Binder design against a SnoaL-like domain-containing protein

Target sequence: MTGLDSWYAYMKSHDRTALWDLLHPDAVFESPVVHSPQRGRDITFKYLSSAEQVLGGPGFTYVGEWRSDNGAVLEFKNVIDGIEINGVDIISFDAEGRITHFKVMVRPLKAINMLHRLMAEQLAAAQS

Starting minibinder: GLLEITVTYTDNKGEEQTVVLPFYLDEEMDAEEFAETTAERLHKAYSNTPGWSNVKVTWREVN

Here is the predicted structure of the unmutated complex.
Amino acid sequence: MTGLDSWYAYMKSHDRTALWDLLHPDAVFESPVVHSPQRGRDITFKYLSSAEQVLGGPGFTYVGEWRSDNGAVLEFKNVIDGIEINGVDIISFDAEGRITHFKVMVRPLKAINMLHRLMAEQLAAAQS
Amino acid sequence: GLLEITVTYTDNKGEEQTVVLPFYLDEEMDAEEFAETTAERLHKAYSNTPGWSNVKVTWREVN
């Protein structure tokens, strides 16, 4: 099973243990808002699991897929609070299929502002 | 324009924390309405986090 197949399986199952196992120990997350990359498996897991809580409802759909030998670009769409969201997940995998880098880019500006707010709320809630 | 929303709170170790959240708003958005709504939501989220207290949310427009 490829790393991408494992990512799709996680997206379907919402299994946090599967997400943790899919992340390389040195995984890096780059948000569409925060300039600094978030380095390490723990912080990457926190951002990705929080993003799943914010974006992962029934309105989320992947609408495009571009593969390479060691990664994929996945275009997604959603609508939250009446705001249309269009973005891309840019994912890198190692030879064992573990995620080494996960970068998210989003449009339009209203979607970025809304996601920034919702992620700030969700990350606060996850601190407990 | 640029809207900065600042959250301050006391964390579960008793330490004061400050989080500054920048939002870049286009001309279609009412900055005051967005700021007030966002401040209310952040205050609720931070106040409902176990162990956190003294939550204050302020904001300013940066021109």

All structures and binding outcomes here are computed predictions, not laboratory measurements.

Problem 1. The starting binder is the working design. It has no reliable placement on the target, so L42, in its helix, has no known partners. Is the predicted effect of L42E on affinity positive, negative, or null?

Solution. Negative, and the change is dropped. The variant cannot be placed reliably either, so contacts do not explain the result.

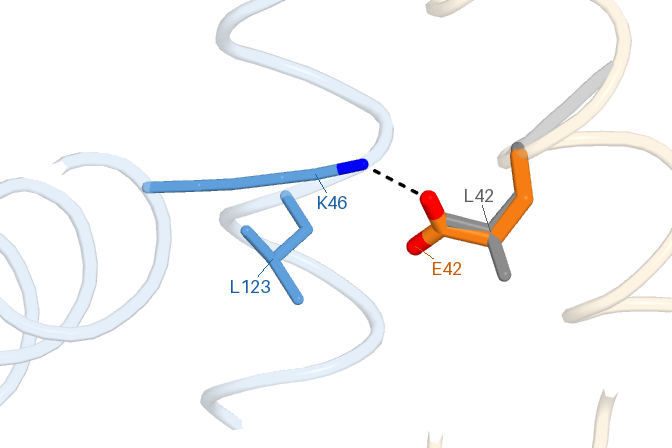
L42E near target K46 and L123, with the old binder laid onto the new pose, the old side chain gray, the new one orange and target residues blue. Throughout, dashed lines are the polar contacts of just the one model drawn; some don't hold up in repeat predictions, and the text doesn't count them.

Problem 2. Binder F23, in the second strand, likewise has no assignable contacts. Does F23S undermine the working design's predicted binding?

Solution. Yes, it undermines it, and F23 stays. The binder's position remains uncertain, so it is only an inference that losing a large nonpolar ring is the cause.

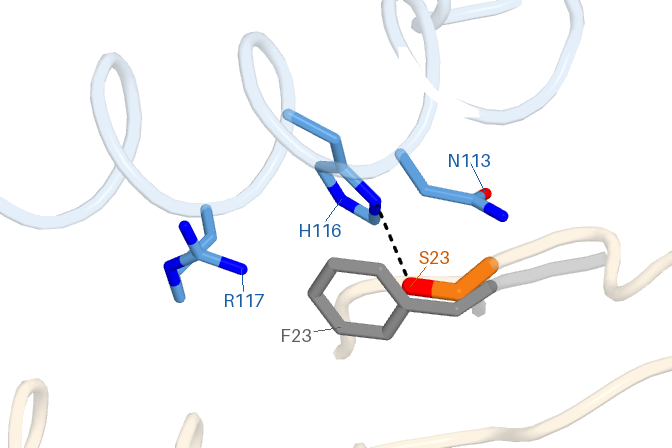
F23S beside target N113, H116 and R117.

Problem 3. Binder L21 lies in the same strand, also without established partners. Should we expect L21F to leave binding intact, or change it?

Solution. Change it for the better, by prediction, and this variant becomes the working design. The binder now takes a defined position, with F21 against target H116 and A120. The larger ring probably covers this part of the target helix more fully, since alanine's small side chain leaves room for it.

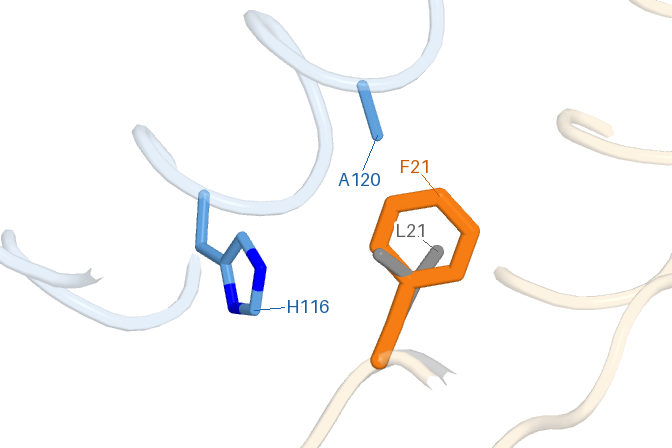
L21F beside target H116 and A120.

Problem 4. In the binder's helix, Y46 rests on target A124. Explain whether the Y46R variant is expected to gain or lose affinity compared with the working design.

Solution. It loses a great deal of predicted affinity and is discarded. The binder no longer docks reliably. A flexible, charged arginine is probably a poor substitute for a ring lying over alanine's methyl group.

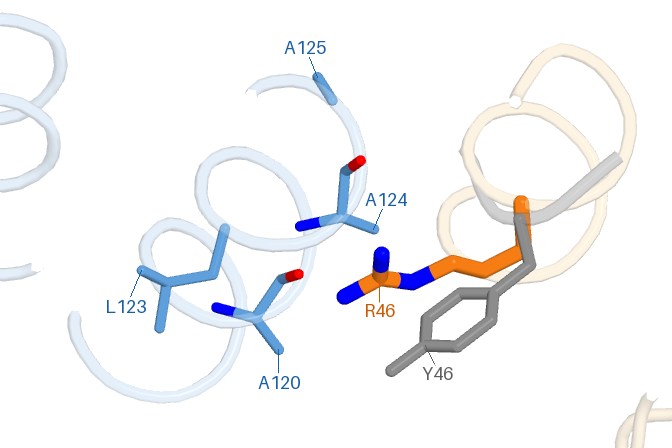
Y46R laid onto the earlier pose, near target A120, L123, A124 and A125.

Problem 5. Neither A39 in the binder's helix nor P50 in the following loop keeps in steady touch with the target. What is the net effect on predicted binding of A39V with P50E?

Solution. A net gain, and both changes join the working design. V39 still has no lasting target contact and E50 only grazes target S128, but binder F34 now meets target R117. The benefit may be indirect, through a shift in the helix or loop, and neither change can be credited alone.

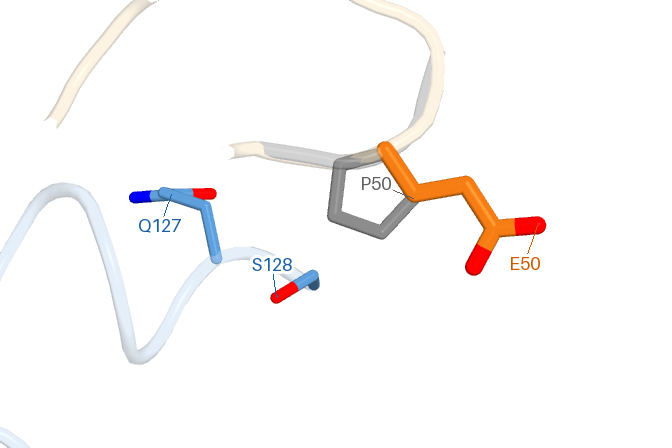
P50E beside target Q127 and S128.

Problem 6. Binder E4, in the first strand, has no consistent target partner, while F34, in the helix, lies against target N113 and R117. Is the predicted effect of E4I with F34V positive, negative, or null?

Solution. Strongly negative, so neither is kept. No dependable complex emerges. Valine is probably too short to fill the ring's place, and its branched shape suits helices poorly, though E4I may contribute.

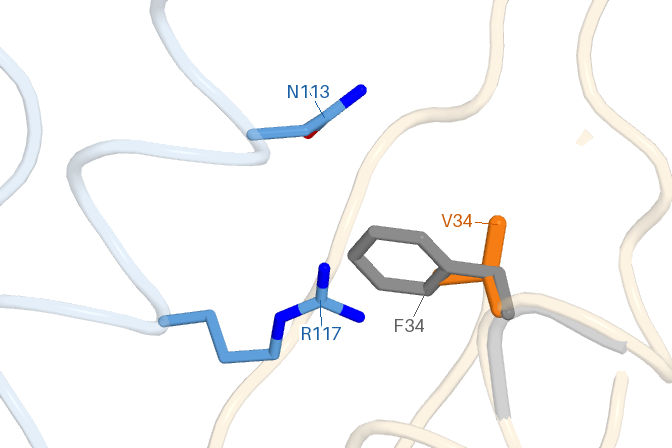
F34V laid onto the earlier pose, near target N113 and R117.

Problem 7. This trial pairs E4I with F34D, again replacing the binder ring that meets target N113 and R117. Does the pair undermine what the working design is predicted to do well?

Solution. Yes, severely, and it is rejected. The binder loses its defined position. Aspartate could in principle pair with target R117, but the result suggests that charge cannot replace a broad nonpolar surface here. Because this trial and the previous one share E4I, neither isolates position 34.

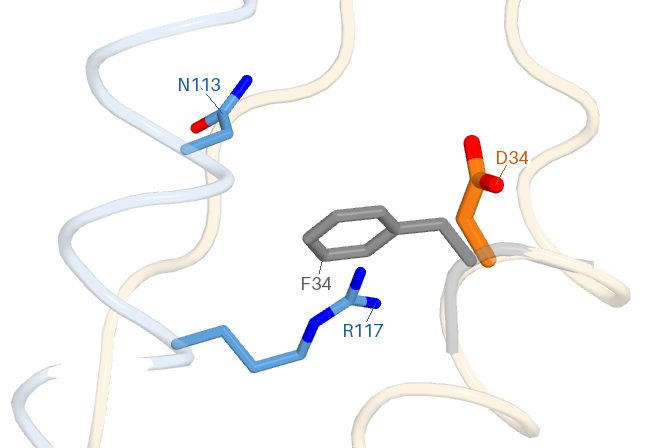
F34D laid onto the earlier pose, near target N113 and R117.

Problem 8. Binder F23 nestles among target N113, H116 and R117, and binder loop residue D26 brushes target L109. Should we expect F23Y with D26P to leave binding intact, or change it?

Solution. Change it, much for the worse in the prediction, so both are dropped. The docking becomes uncertain. Tyrosine's hydroxyl may be hard to accommodate against the target helix, or proline may distort the loop.

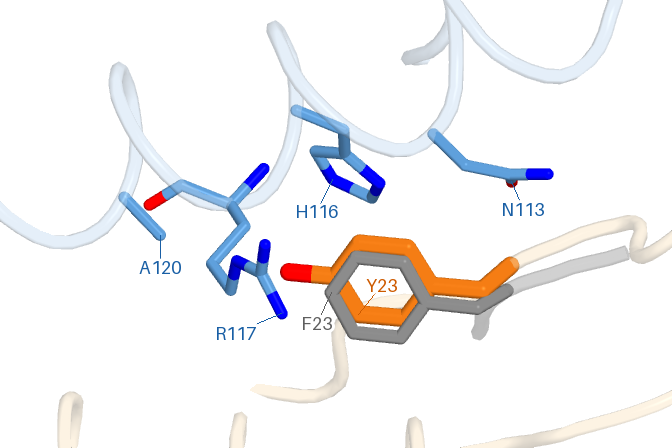
F23Y beside target N113, H116, R117 and A120.

Problem 9. V39 and E40 sit in the binder's helix without lasting target contacts. Explain whether the variant carrying V39E and E40D is expected to gain or lose affinity.

Solution. Its predicted affinity falls sharply, and it is set aside. It has no trustworthy placement, which direct contacts do not explain. The binder's own fold may suffer, since glutamate puts a charge at a nonpolar position and aspartate is a weak helix former.

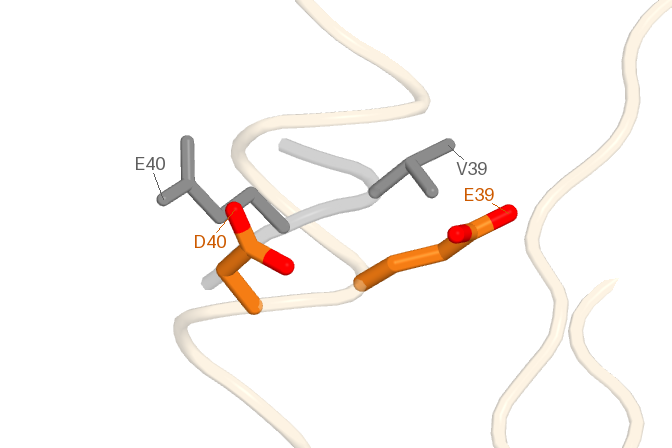
V39E and E40D laid onto the earlier pose, with no target residue close enough to draw.

Problem 10. Along the binder's helix, F34 meets target N113 and R117, and L42 meets target A120 and E121. What is the net effect on predicted binding of F34V with L42Y?

Solution. A large net loss, and the working design stands. The complex is no longer well defined. Valine may leave a gap while tyrosine crowds a space that leucine fits, but their effects cannot be separated.

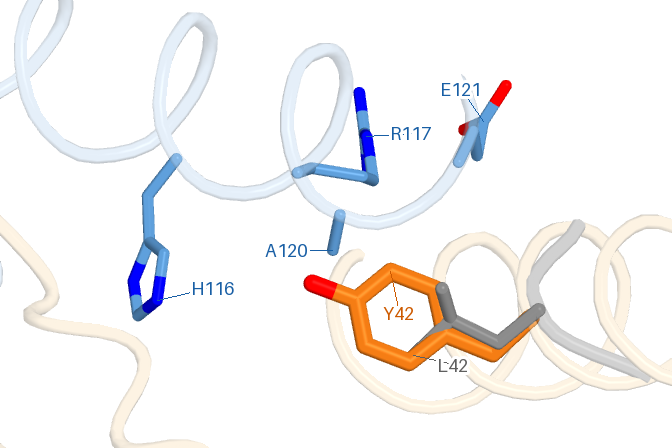
L42Y laid onto the earlier pose, near target H116, R117, A120 and E121.

Problem 11. Binder loop residue E28 forms a salt bridge with target K110, and binder Y46 covers target A124. Is the predicted effect of E28D with Y46F positive, negative, or null?

Solution. Strongly negative, and neither is adopted. D28 keeps the salt bridge and F46 still covers target A124, although binder F21 loses touch with target H116. These contacts hardly explain so large a drop. A shorter acid or a missing hydroxyl may alter how the binder sits.

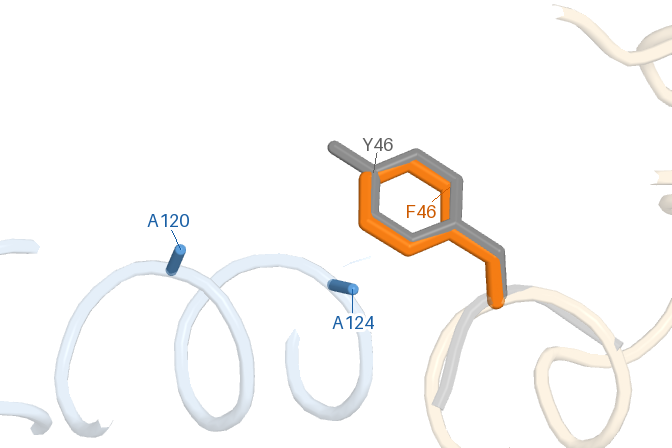
Y46F beside target A120 and A124.

Problem 12. Y24, in the binder's second strand, makes a backbone hydrogen bond to target N113, while binder Y46 lies over target A124. Does Y24N with Y46L undermine the working design's predicted hold on the target?

Solution. Yes, badly, and the pair is discarded. The binder cannot be placed with confidence. Both changes remove aromatic rings, which may support the interface or the binder's fold, and either could be responsible.

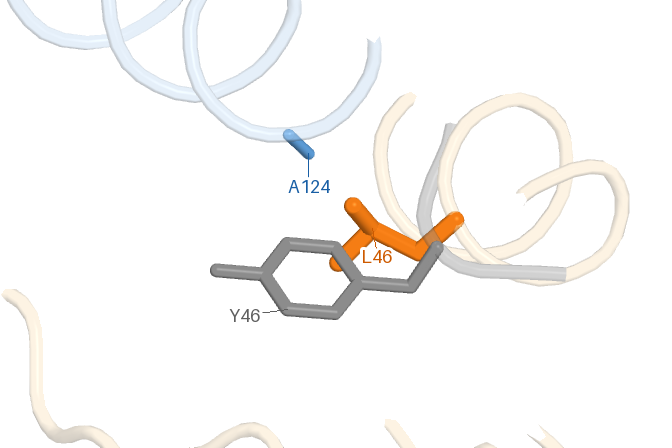
Y46L laid onto the earlier pose, near target A124.

Problem 13. The ring of binder F23 reaches from the second strand to target N113, H116 and R117. Should we expect F23Q to leave binding intact, or change it?

Solution. Change it, with far weaker binding predicted, so F23 remains. The variant has no settled position. This lone change shows that position 23 matters: polar, flexible glutamine probably cannot supply the flat nonpolar face that these target side chains lie against, which also fits the F23S result.

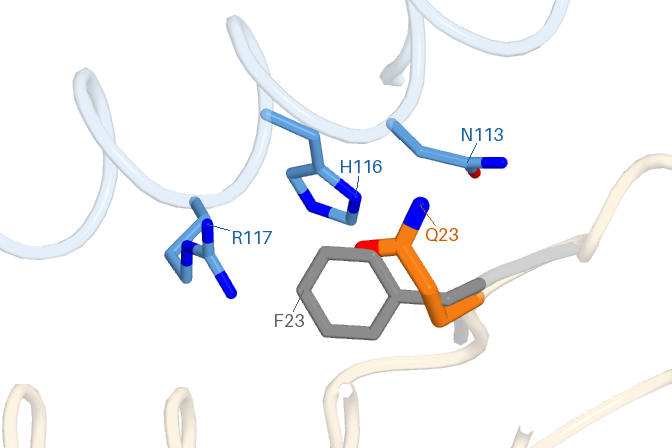
F23Q laid onto the earlier pose, near target N113, H116 and R117.

Problem 14. In the binder's helix, R41 leans on target E121 and forms a salt bridge with it, while lying near the like charge of target R117. Binder E50 grazes target S128. Explain whether R41E with E50W is expected to gain or lose affinity.

Solution. It loses heavily in predicted affinity and is rejected. No reliable docking remains. Reversing the charge at position 41 probably turns attraction to target E121 into repulsion, outweighing any benefit near target R117, though the bulky tryptophan may share the blame.

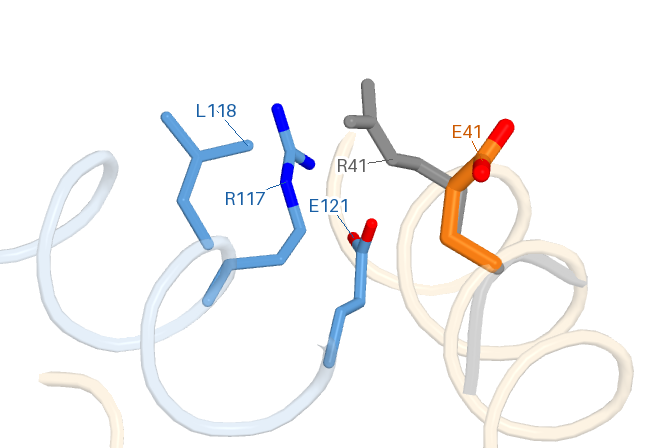
R41E laid onto the earlier pose, near target R117, L118 and E121.

Problem 15. Binder Y24 has its backbone hydrogen bond to target N113, and binder D26 makes slight contact with target L109. What is the net effect on predicted binding of Y24N with D26Y?

Solution. A large net loss, so neither is carried forward. N24 keeps the backbone bond, both new side chains rest against target L109, and binder E27 now reaches target K110. The contacts do not explain the loss, and added contacts evidently need not mean a better design.

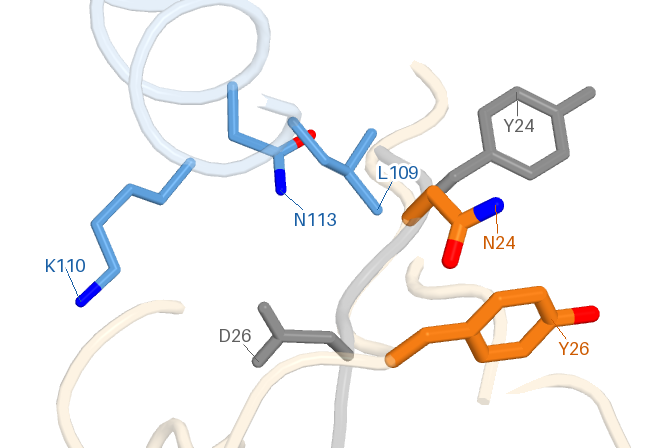
Y24N and D26Y beside target L109, K110 and N113.

Problem 16. In one binder loop, M29 lies against target K110. In another, T49 hydrogen bonds to the backbone of target A124 and touches target S128. Is the predicted effect of M29T with T49V positive, negative, or null?

Solution. Positive, and both enter the working design. T29 hydrogen bonds to target K110, and binder D26 now meets that lysine in a salt bridge. V49 sits against target A124 and Q127, while binder W52 loses contact with A124. A more polar setting probably suits the lysine, and valine may suit the alanine, but the trial does not show which change matters more.

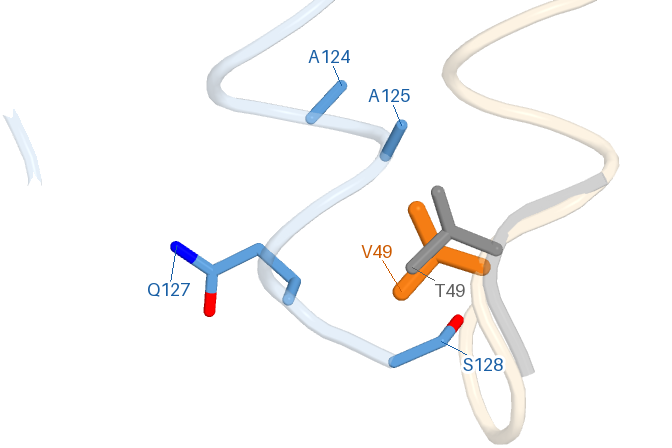
T49V beside target A124, A125, Q127 and S128.

Problem 17. Binder loop residue E28 lies along target K110 and pairs with its charge. Does E28R undermine what the working design is predicted to do well?

Solution. Yes, greatly, and E28 is retained. R28 finds no steady partner, and binder D26 and T29 also lose their hold on target K110. A positive side chain probably repels the lysine and disrupts the whole polar cluster around it.

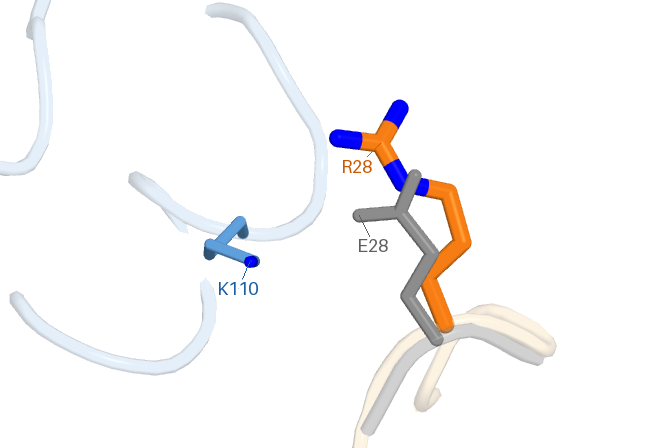
E28R beside target K110.

Problem 18. Binder P22, in the second strand, makes a backbone hydrogen bond to target H116, and binder E50 now makes one to target S128. Should we expect P22T with E50Y to leave binding intact, or change it?

Solution. Leave it intact: predicted binding is about the same, so the working design stays as it is. T22 preserves the bond to target H116, while Y50 only skims target S128. A backbone bond can survive a new side chain, and the bond at the target's very end seems to add little, although opposing effects could cancel.

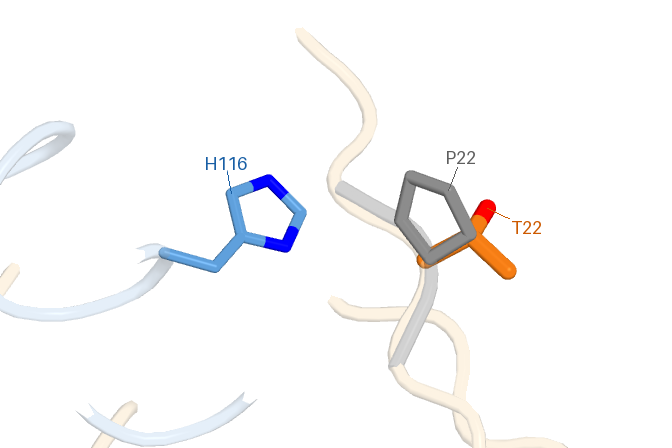
P22T beside target H116.

Problem 19. Binder F23 sits among target N113, H116 and R117, and binder E50 has its backbone bond to target S128. Explain whether F23T with E50F is expected to gain or lose affinity.

Solution. It loses much of its predicted affinity and is dropped. The binder's placement is again uncertain. Small, polar threonine at position 23 is the likelier cause, given the other results there and the apparent tolerance of a ring at position 50, but E50F is not ruled out.

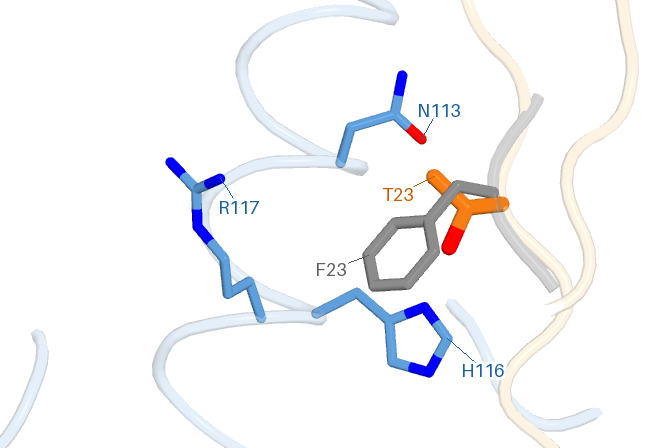
F23T laid onto the earlier pose, near target N113, H116 and R117.

The best design overall is the working design from trial 16, carrying L21F, M29T, A39V, T49V and P50E. It is predicted to bind far better than the start, with a confidently modelled interface.

Final sequence: GLLEITVTYTDNKGEEQTVVFPFYLDEETDAEEFAETTVERLHKAYSNVEGWSNVKVTWREVN

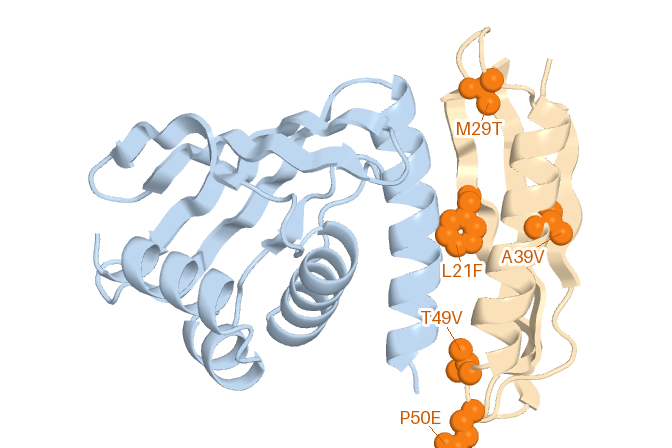
The whole final complex, with the target pale blue, the binder pale orange and side chains that differ from the start as orange spheres.

The predictions favor a binder that lays a strand and a helix along the target's helical stretch from K110 to Q127. At the center they favor phenylalanine at binder positions 21, 23 and 34, covering target N113, H116, R117 and A120. Single changes support this for positions 21 and 23, whereas position 34 is tested only in pairs. Binder positions 22 and 24 add backbone hydrogen bonds to target H116 and N113.

Around this center, the predictions favor complementary charges: acidic D26 and E28 with polar T29 on the binder for target K110, and basic binder R41 for target E121. Binder T38 also hydrogen bonds to target R117. Farther along, binder L42, Y46 and V49 give nonpolar cover to target A120 and A124, while position 50 appears more tolerant.

The predictions disfavor small or polar replacements for the central rings, arginine at binder position 46, and like charges facing target K110 or, probably, E121. Paired changes also suggest caution with conservative swaps such as F23Y, E28D and Y46F, with removing the ring of binder Y24, and with altering binder helix positions 39 and 40, even though they make no steady contact with the target.